The target was SigW from Clostridium, an extracytoplasmic function (ECF) sigma factor of RNA polymerase. Its binding site was largely helical, with hydrophobic side chains set among basic ones.

Target sequence: MTRENELLKRIKNGDSDALSELVKFYYSDILRYCLWHAQSRESAEDATQETFLKAIRYFDYYVHKGQFKAFLYKIAANTCVDMHRKKYLKDVSIENQQEEFSYTEQGFLEVEADIQLRQMTKALSDDLREIVILRFSQGLSLREIASITELPLRTVQSRLRRTLKQLKSEYKKGGNGIEHKI

Starting 66-residue minibinder: MDDDDDDDEAFFAELYEELIDDADSPDGEAALDLLRLLIRAARSPRDRRWYERIYRAVEARVRARR

Predicted complex (target, then binder):
């Protein structure tokens, strides 16, 4: 029995310790996802907290073993859109904030790669960029991505191939032996 | 969970075939740059190992072409 399945079973039986453990289990993954969509770390943390509050609230509606992760990412995606829209309407200056993440050797390397991925994907449409985030930043399987995006597996595969072709094309433009970013 | 692994392995196999074809052309350097990024971004040891295998194969072929 996977750690996720064990925790979900305990939560269904009313174990509040299991709920806290589930939040801890996914917290860094959801925060990293929300950082792609937020303009600041503060906004990403707010979106992450709201995601878990919604996930707990709707838990009884989505009792699908092996699909809880997809459900969580669906909530996170919607929460980030809602949070970004609300912050834009209230305080446009928030979108210009620049924040550095707390440094640990492993956490720093992962954040730096996400920064480079973000730079290389600025020209992608939102639907292709989401595939990059889910596959390369979050490490989700193709079937998990299909469930999260509600797309046929073949469509996910096709979009992923297109993202890789475009990323390679960006390296050809800027990386023909003239400039390399680290 | 073998079905998820099969789909992901098919993805890596297709990526390999595409990028190794690039190695026979000037696109080989762009393919290596892309693979370096994917290796750094990879969240799982399995994915990182697949990208590293592809990288080594493409790199060897790019060098042999030169």
């Amino acid at each position: 029995m996977t750690r996720e399945n064990e925790l979900l079973k305990r939560i269904k039986n009313g174990d509040s310790d299991a709920l806290s453990e589930l939040v801890k289990f996914y917290y860094s993954d959801i925060l990293r996802y929300c950082l792609w969509h937020a303009q600041s770390r503060e906004s990403a943390e707010d979106a992450t907290q709201e995601t878990f509050l919604k996930a707990i609230r709707y838990f009884d509606y989505y009792v699908h073993k092996g699909q809880f992760k997809a459900f969580l990412y669906k909530i996170a995606a919607n929460t980030c859109v809602d949070m970004h829209r609300k912050k834009y309407l209230k305080d446009v200056s928030i979108e210009n904030q620049q924040e550095e993440f707390s440094y640990t050797e492993q956490g720093f390397l992962e954040v730096e790669a996400d920064i480079q991925l973000r730079q290389m994907t600025k020209a992608l449409s939102d639907d292709l960029r989401e595939i990059v985030i889910l596959r390369f930043s979050q490490g989700l399987s193709l079937r998990e991505i299909a469930s999260i995006t509600e797309l046929p597996l073949r469509t996910v595969q096709s979009r992923l191939r297109r993202t890789l072709k475009q990323l390679k094309s960006e390296y050809k433009k800027g990386g023909n032996g003239i400039e390399h970013k680290i | 969970m073998d079905d998820d692994d099969d789909d992901d392995e098919a993805f890596f196999a297709e990526l390999y075939e595409e990028l190794i074809d690039d190695a026979d052309s000037p696109d080989g350097e762009a393919a290596l740059d892309l693979l370096r990024l994917l290796i750094r971004a990879a969240r799982s040891p399995r994915d990182r190992r697949w990208y590293e295998r592809i990288y080594r194969a493409v790199e060897a072929r790019v060098r042999a072409r030169r």

Binder helix 1 ran past target R143, R135 and L164, while helix 2 lay against L117, F136 and Y171. Each variant was made from, and compared with, the best design so far, termed the template. All structures and binding changes came from a structure prediction model, and none was measured.

## Variant 1: L34→Y

Binder L34, in helix 2, packed against target L164, L167 and Y171. With L34→Y, the binder ended up with weaker predicted binding. The tyrosine hydrogen-bonded to the target's L164 backbone and touched L167 and K168, but not Y171. The ring was probably too bulky for this site.

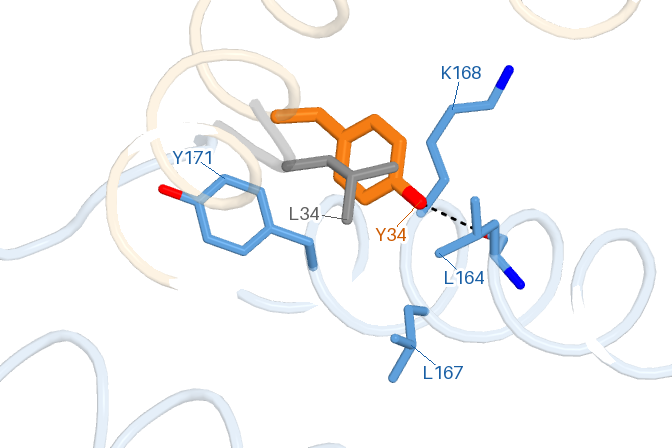
L34→Y beside target L164, L167, K168 and Y171, with the old side chain gray, the new one orange and target residues blue. The close-ups each come from a single predicted structure, whose polar contacts are dashed; only those that persist from model to model count as bonds in the text.

## Variant 2: F12→Y

Binder F12, in helix 1, only grazed target R135. For F12→Y, the computed verdict was unchanged binding. The tyrosine was equally peripheral, its hydroxyl apparently finding no partner on the target.

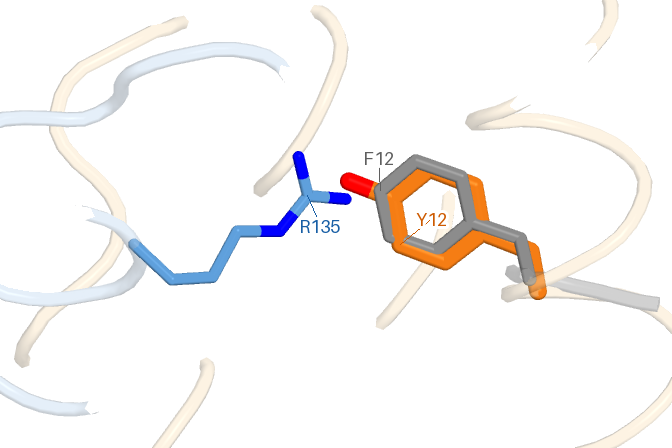
F12→Y near target R135.

## Variant 3: D22→E

Binder D22, in helix 1, lay against target K168 in a salt bridge. Predicted binding under D22→E was preserved. Glutamate made the same interactions, suggesting that the flexible lysine could accommodate either acid.

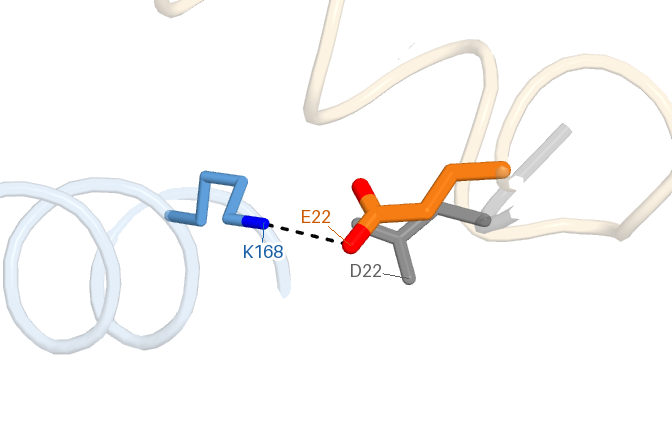
D22→E with target K168.

## Variant 4: F12→H

The template still held F12 at the fringe of target R135. The F12→H form was predicted to perform better and became the new template. Histidine hydrogen-bonded to R135, plausibly because its ring nitrogen offered an acceptor that phenylalanine lacked and tyrosine held farther out. Binder R43 also gained a backbone hydrogen bond with target F136.

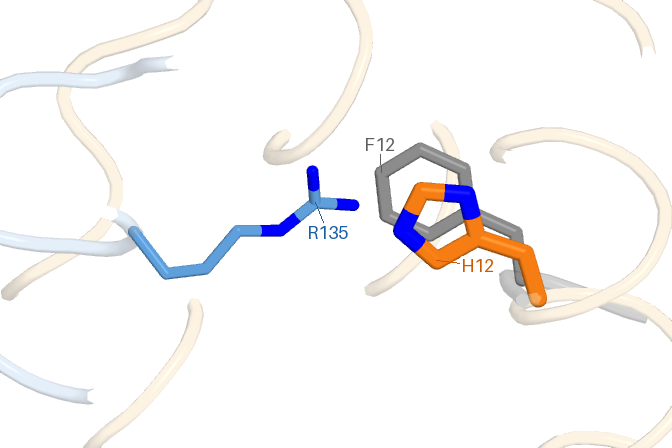
F12→H beside target R135.

## Variant 5: E18→W

In the template, helix 1 residue E18 formed a salt bridge with target R161. According to the model, E18→W probably left recognition intact, and it was not adopted. Tryptophan packed against target L164, K165 and K168, which may have compensated for the lost charge pair.

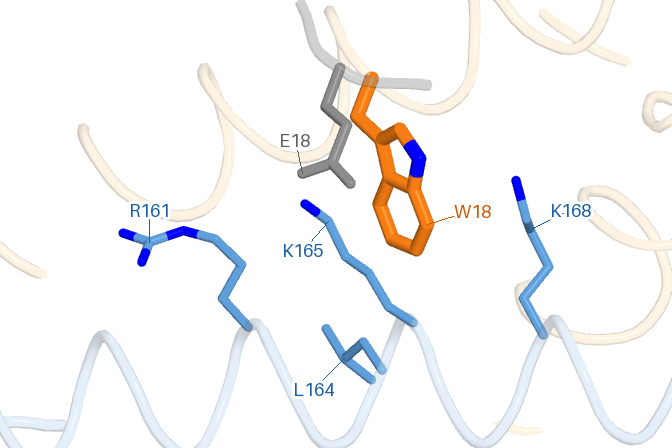
E18→W among target R161, L164, K165 and K168.

## Variant 6: A41→R

Binder A41, in helix 2, rested on target L117. The prediction for A41→R was a fall in binding. Arginine paired with target D114 and hydrogen-bonded to the F136 backbone, but approached the like charge of R32. Binder D8 and H12 also lost hydrogen bonds, so accommodating the long side chain may have disturbed helix 1.

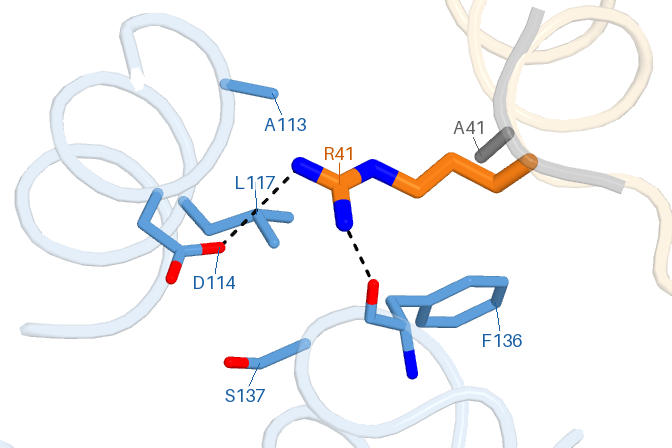
A41→R near target D114, L117 and F136, with the old binder superimposed on the new pose.

## Variant 7: L37→I

Binder L37, in helix 2, contacted target Q116, L117, M120 and Y171. L37→I left the binder with far weaker predicted binding. Isoleucine retained only M120 and Y171. Since the residues are isomers, shape was the likely cause, with branching nearer the backbone fitting this surface poorly.

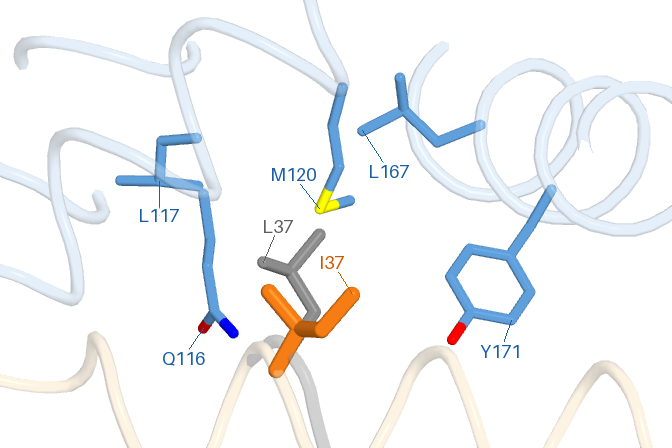
L37→I among target Q116, L117, M120 and Y171.

## Variant 8: L15→V

Binder L15, in helix 1, packed against target L164. For L15→V, computed binding was essentially level with the template. The shorter valine scarcely reached L164, implying that this contact contributed little.

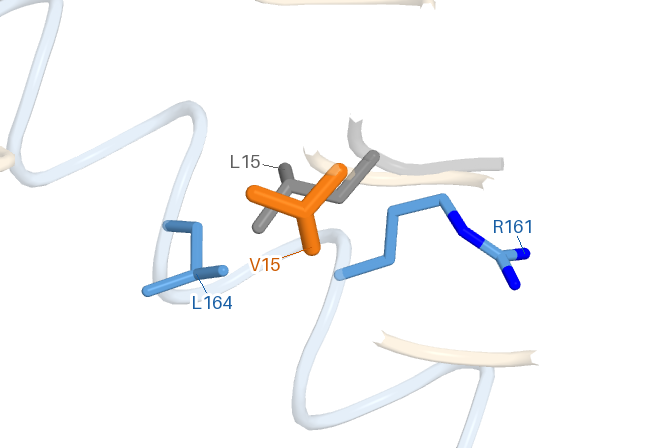
L15→V near target R161 and L164.

## Variant 9: D4→E

Near the start of helix 1, binder D4 lay against target R143 and formed a salt bridge with it. Modelled binding was maintained under D4→E. Glutamate still touched R143, but lost the bridge and came near the acidic target E144. That charge pair therefore seemed dispensable.

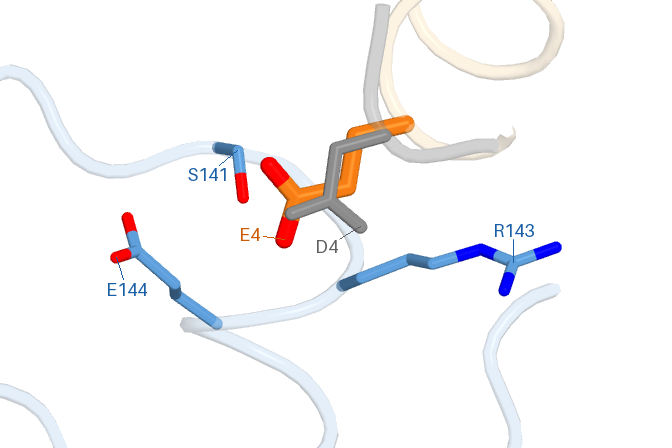
D4→E beside target S141, R143 and E144.

## Variant 10: L34→F

Binder L34 now contacted target L164 and L167. The L34→F form was predicted to perform worse than the template. Phenylalanine added contact with target K168, but binder L15 and L38 lost L164, and L37 lost L117. Together with the tyrosine result, this suggested that a ring here crowded out neighbouring packing.

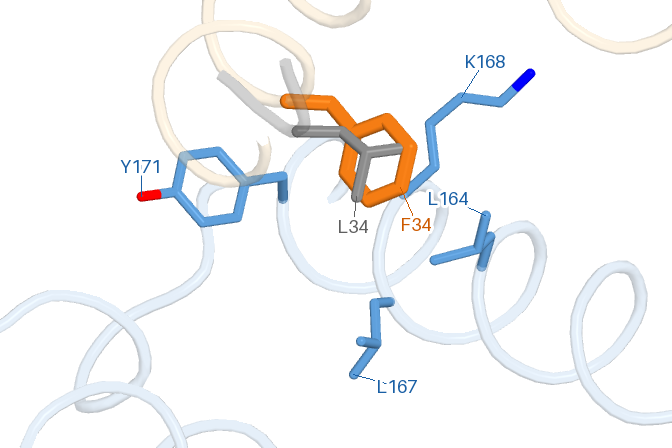
L34→F among target L164, L167, K168 and Y171.

## Variant 11: D7→L

Binder D7, in helix 1, formed a salt bridge with target R143 and touched L153. In the model, D7→L probably impaired recognition. Leucine packed against both residues but could not pair with the arginine's charge, and the bond from binder H12 to target R135 disappeared. Hydrophobic contact was apparently no substitute for the acid.

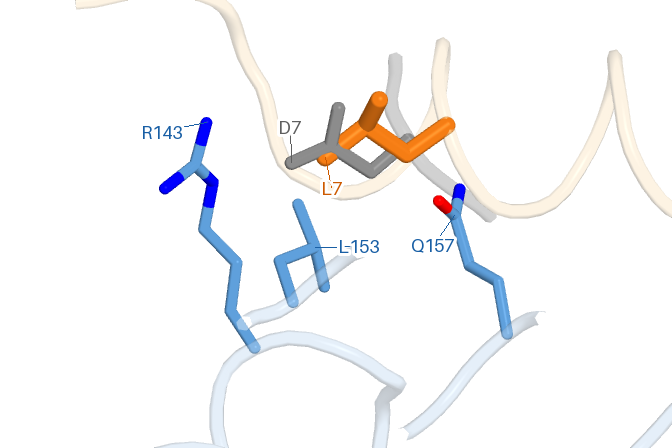
D7→L beside target R143 and L153.

## Variant 12: A30→G

Binder A30, in helix 2, sat against target K172. The calculation for A30→G indicated reduced binding. Glycine merely brushed target K168, and binder D27 stopped packing against K172. Removing the methyl group probably cost both contact and helical stability.

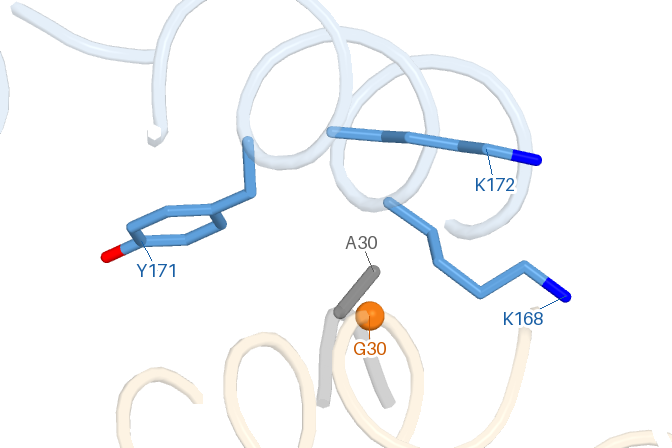
A30→G near target K168, Y171 and K172.

## Variant 13: L38→Y

Binder L38, in helix 2, lay against target F136 and L164. With L38→Y, the binder was expected to bind far more weakly. Tyrosine kept both partners and hydrogen-bonded to the L164 backbone, while binder D27 lost packing against target K172. These contacts did not explain so large a decline, although a bulky, polar-tipped ring may have strained a hydrophobic site.

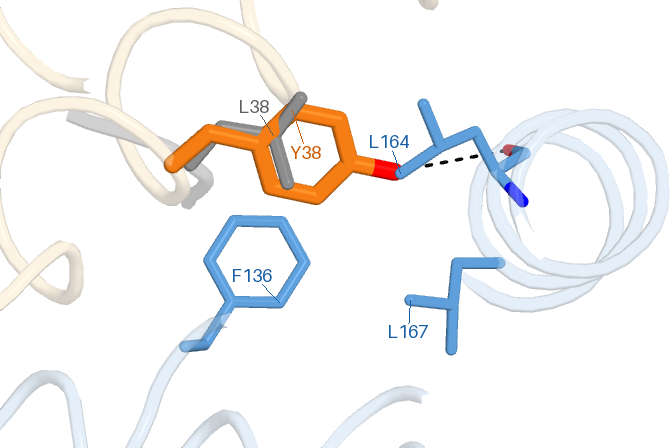
L38→Y among target F136, L164 and L167.

## Variant 14: D33→F

Binder D33, in helix 2, touched target Y171. Predicted binding under D33→F was impaired. Phenylalanine kept Y171 and also reached target M120 and N176, while binder R43 lost its backbone bond with target F136. The added packing brought no benefit, for reasons the contacts left unclear.

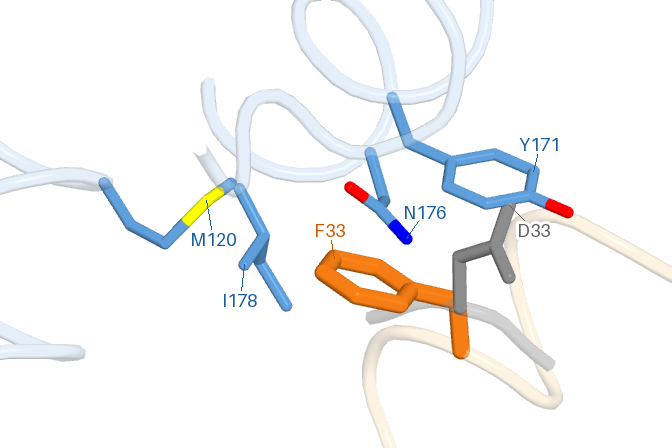
D33→F beside target M120, Y171 and N176.

## Variant 15: R43→K

Binder R43, in the loop after helix 2, formed a salt bridge with target D29 and a backbone bond with F136, and touched S137. It also lay near the positively charged target R32. The R43→K form outperformed the template in the prediction and replaced it, carrying H12 forward. Lysine preserved the favourable contacts, added target Q138 and no longer approached R32, which probably relieved repulsion.

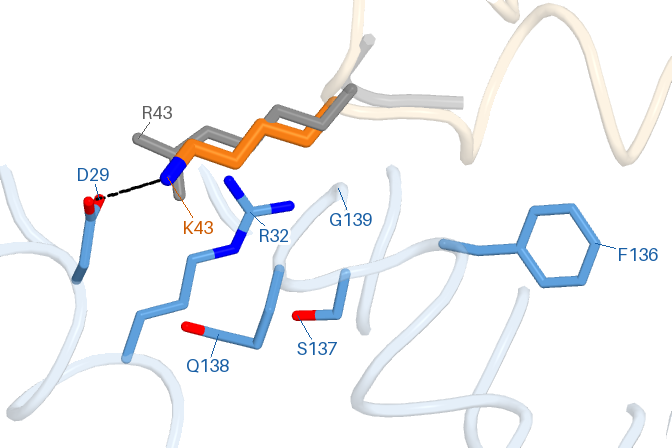
R43→K among target D29, R32, F136, S137 and Q138.

## Variant 16: A30→L

In this template, binder A30 contacted target Y171 and K172. The model indicated that A30→L probably weakened recognition. Leucine packed against target K168 and K172 but not Y171, and the salt bridge from binder D27 to K172 was lost. With glycine also disfavoured, the space seemed suited to a methyl group.

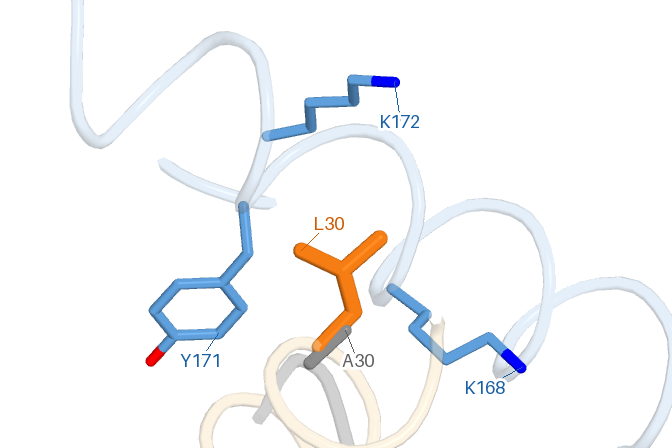
A30→L beside target K168, Y171 and K172.

## Variant 17: E18→G

Binder E18 was still paired with target R161. For E18→G, predicted binding dropped sharply. Glycine made only marginal contact with target K168, and binder F11, L34 and L37 lost packing against R161, L164 and M120, respectively. Because tryptophan had been tolerated, the lost charge alone was an unlikely explanation. Glycine probably offered no replacement contact and loosened helix 1.

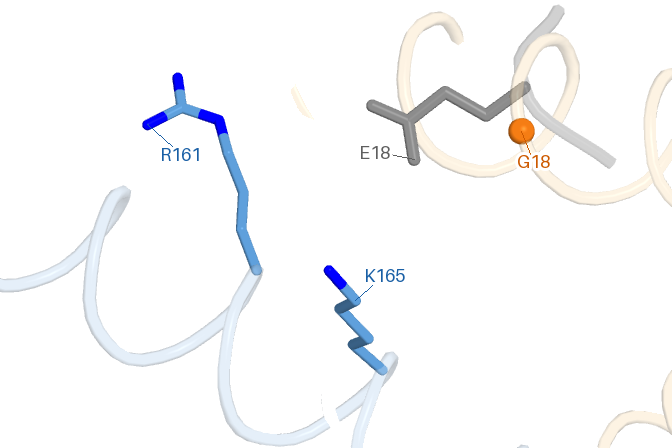
E18→G near target R161 and K165.

## The preferred design and its interface

The best design overall was variant 15, combining F12→H and R43→K. It had a confidently modelled interface and was predicted to bind far better than the starting binder.

Final sequence: MDDDDDDDEAFHAELYEELIDDADSPDGEAALDLLRLLIRAAKSPRDRRWYERIYRAVEARVRARR

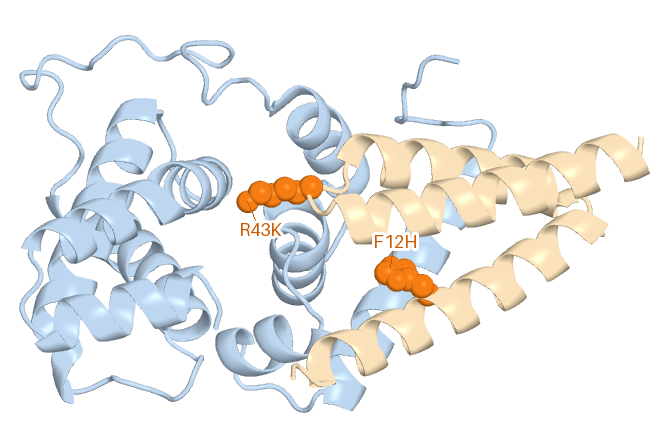
The whole final complex, with the target pale blue, the binder pale orange and the side chains that differ from the start as orange spheres.

The predictions favoured a closely fitted hydrophobic face on binder helix 2: leucine at 34, 37 and 38 against target L164, L167, M120 and F136, flanked by alanine at 30 and 41. Binder F11 also packed on target L142, L160 and L164, but was never varied.

Around this core, they favoured polar partners for the target's charges: an acid at binder position 7 for R143, histidine at 12 for R135, and lysine at 43 to reach D29 while avoiding R32. Position 18 appeared to need a substantial side chain, with glutamate or tryptophan serving. Conservative substitutions at 4, 15 and 22 made little predicted difference.

The binder substitutions to avoid, by these calculations, were aromatic rings at 33, 34 and 38, isoleucine at 37, leucine at 7 and 30, arginine at 41, and glycine at 18 and 30. New contacts did not by themselves improve predicted binding, and both retained substitutions refined polar interactions while leaving the leucine core in place.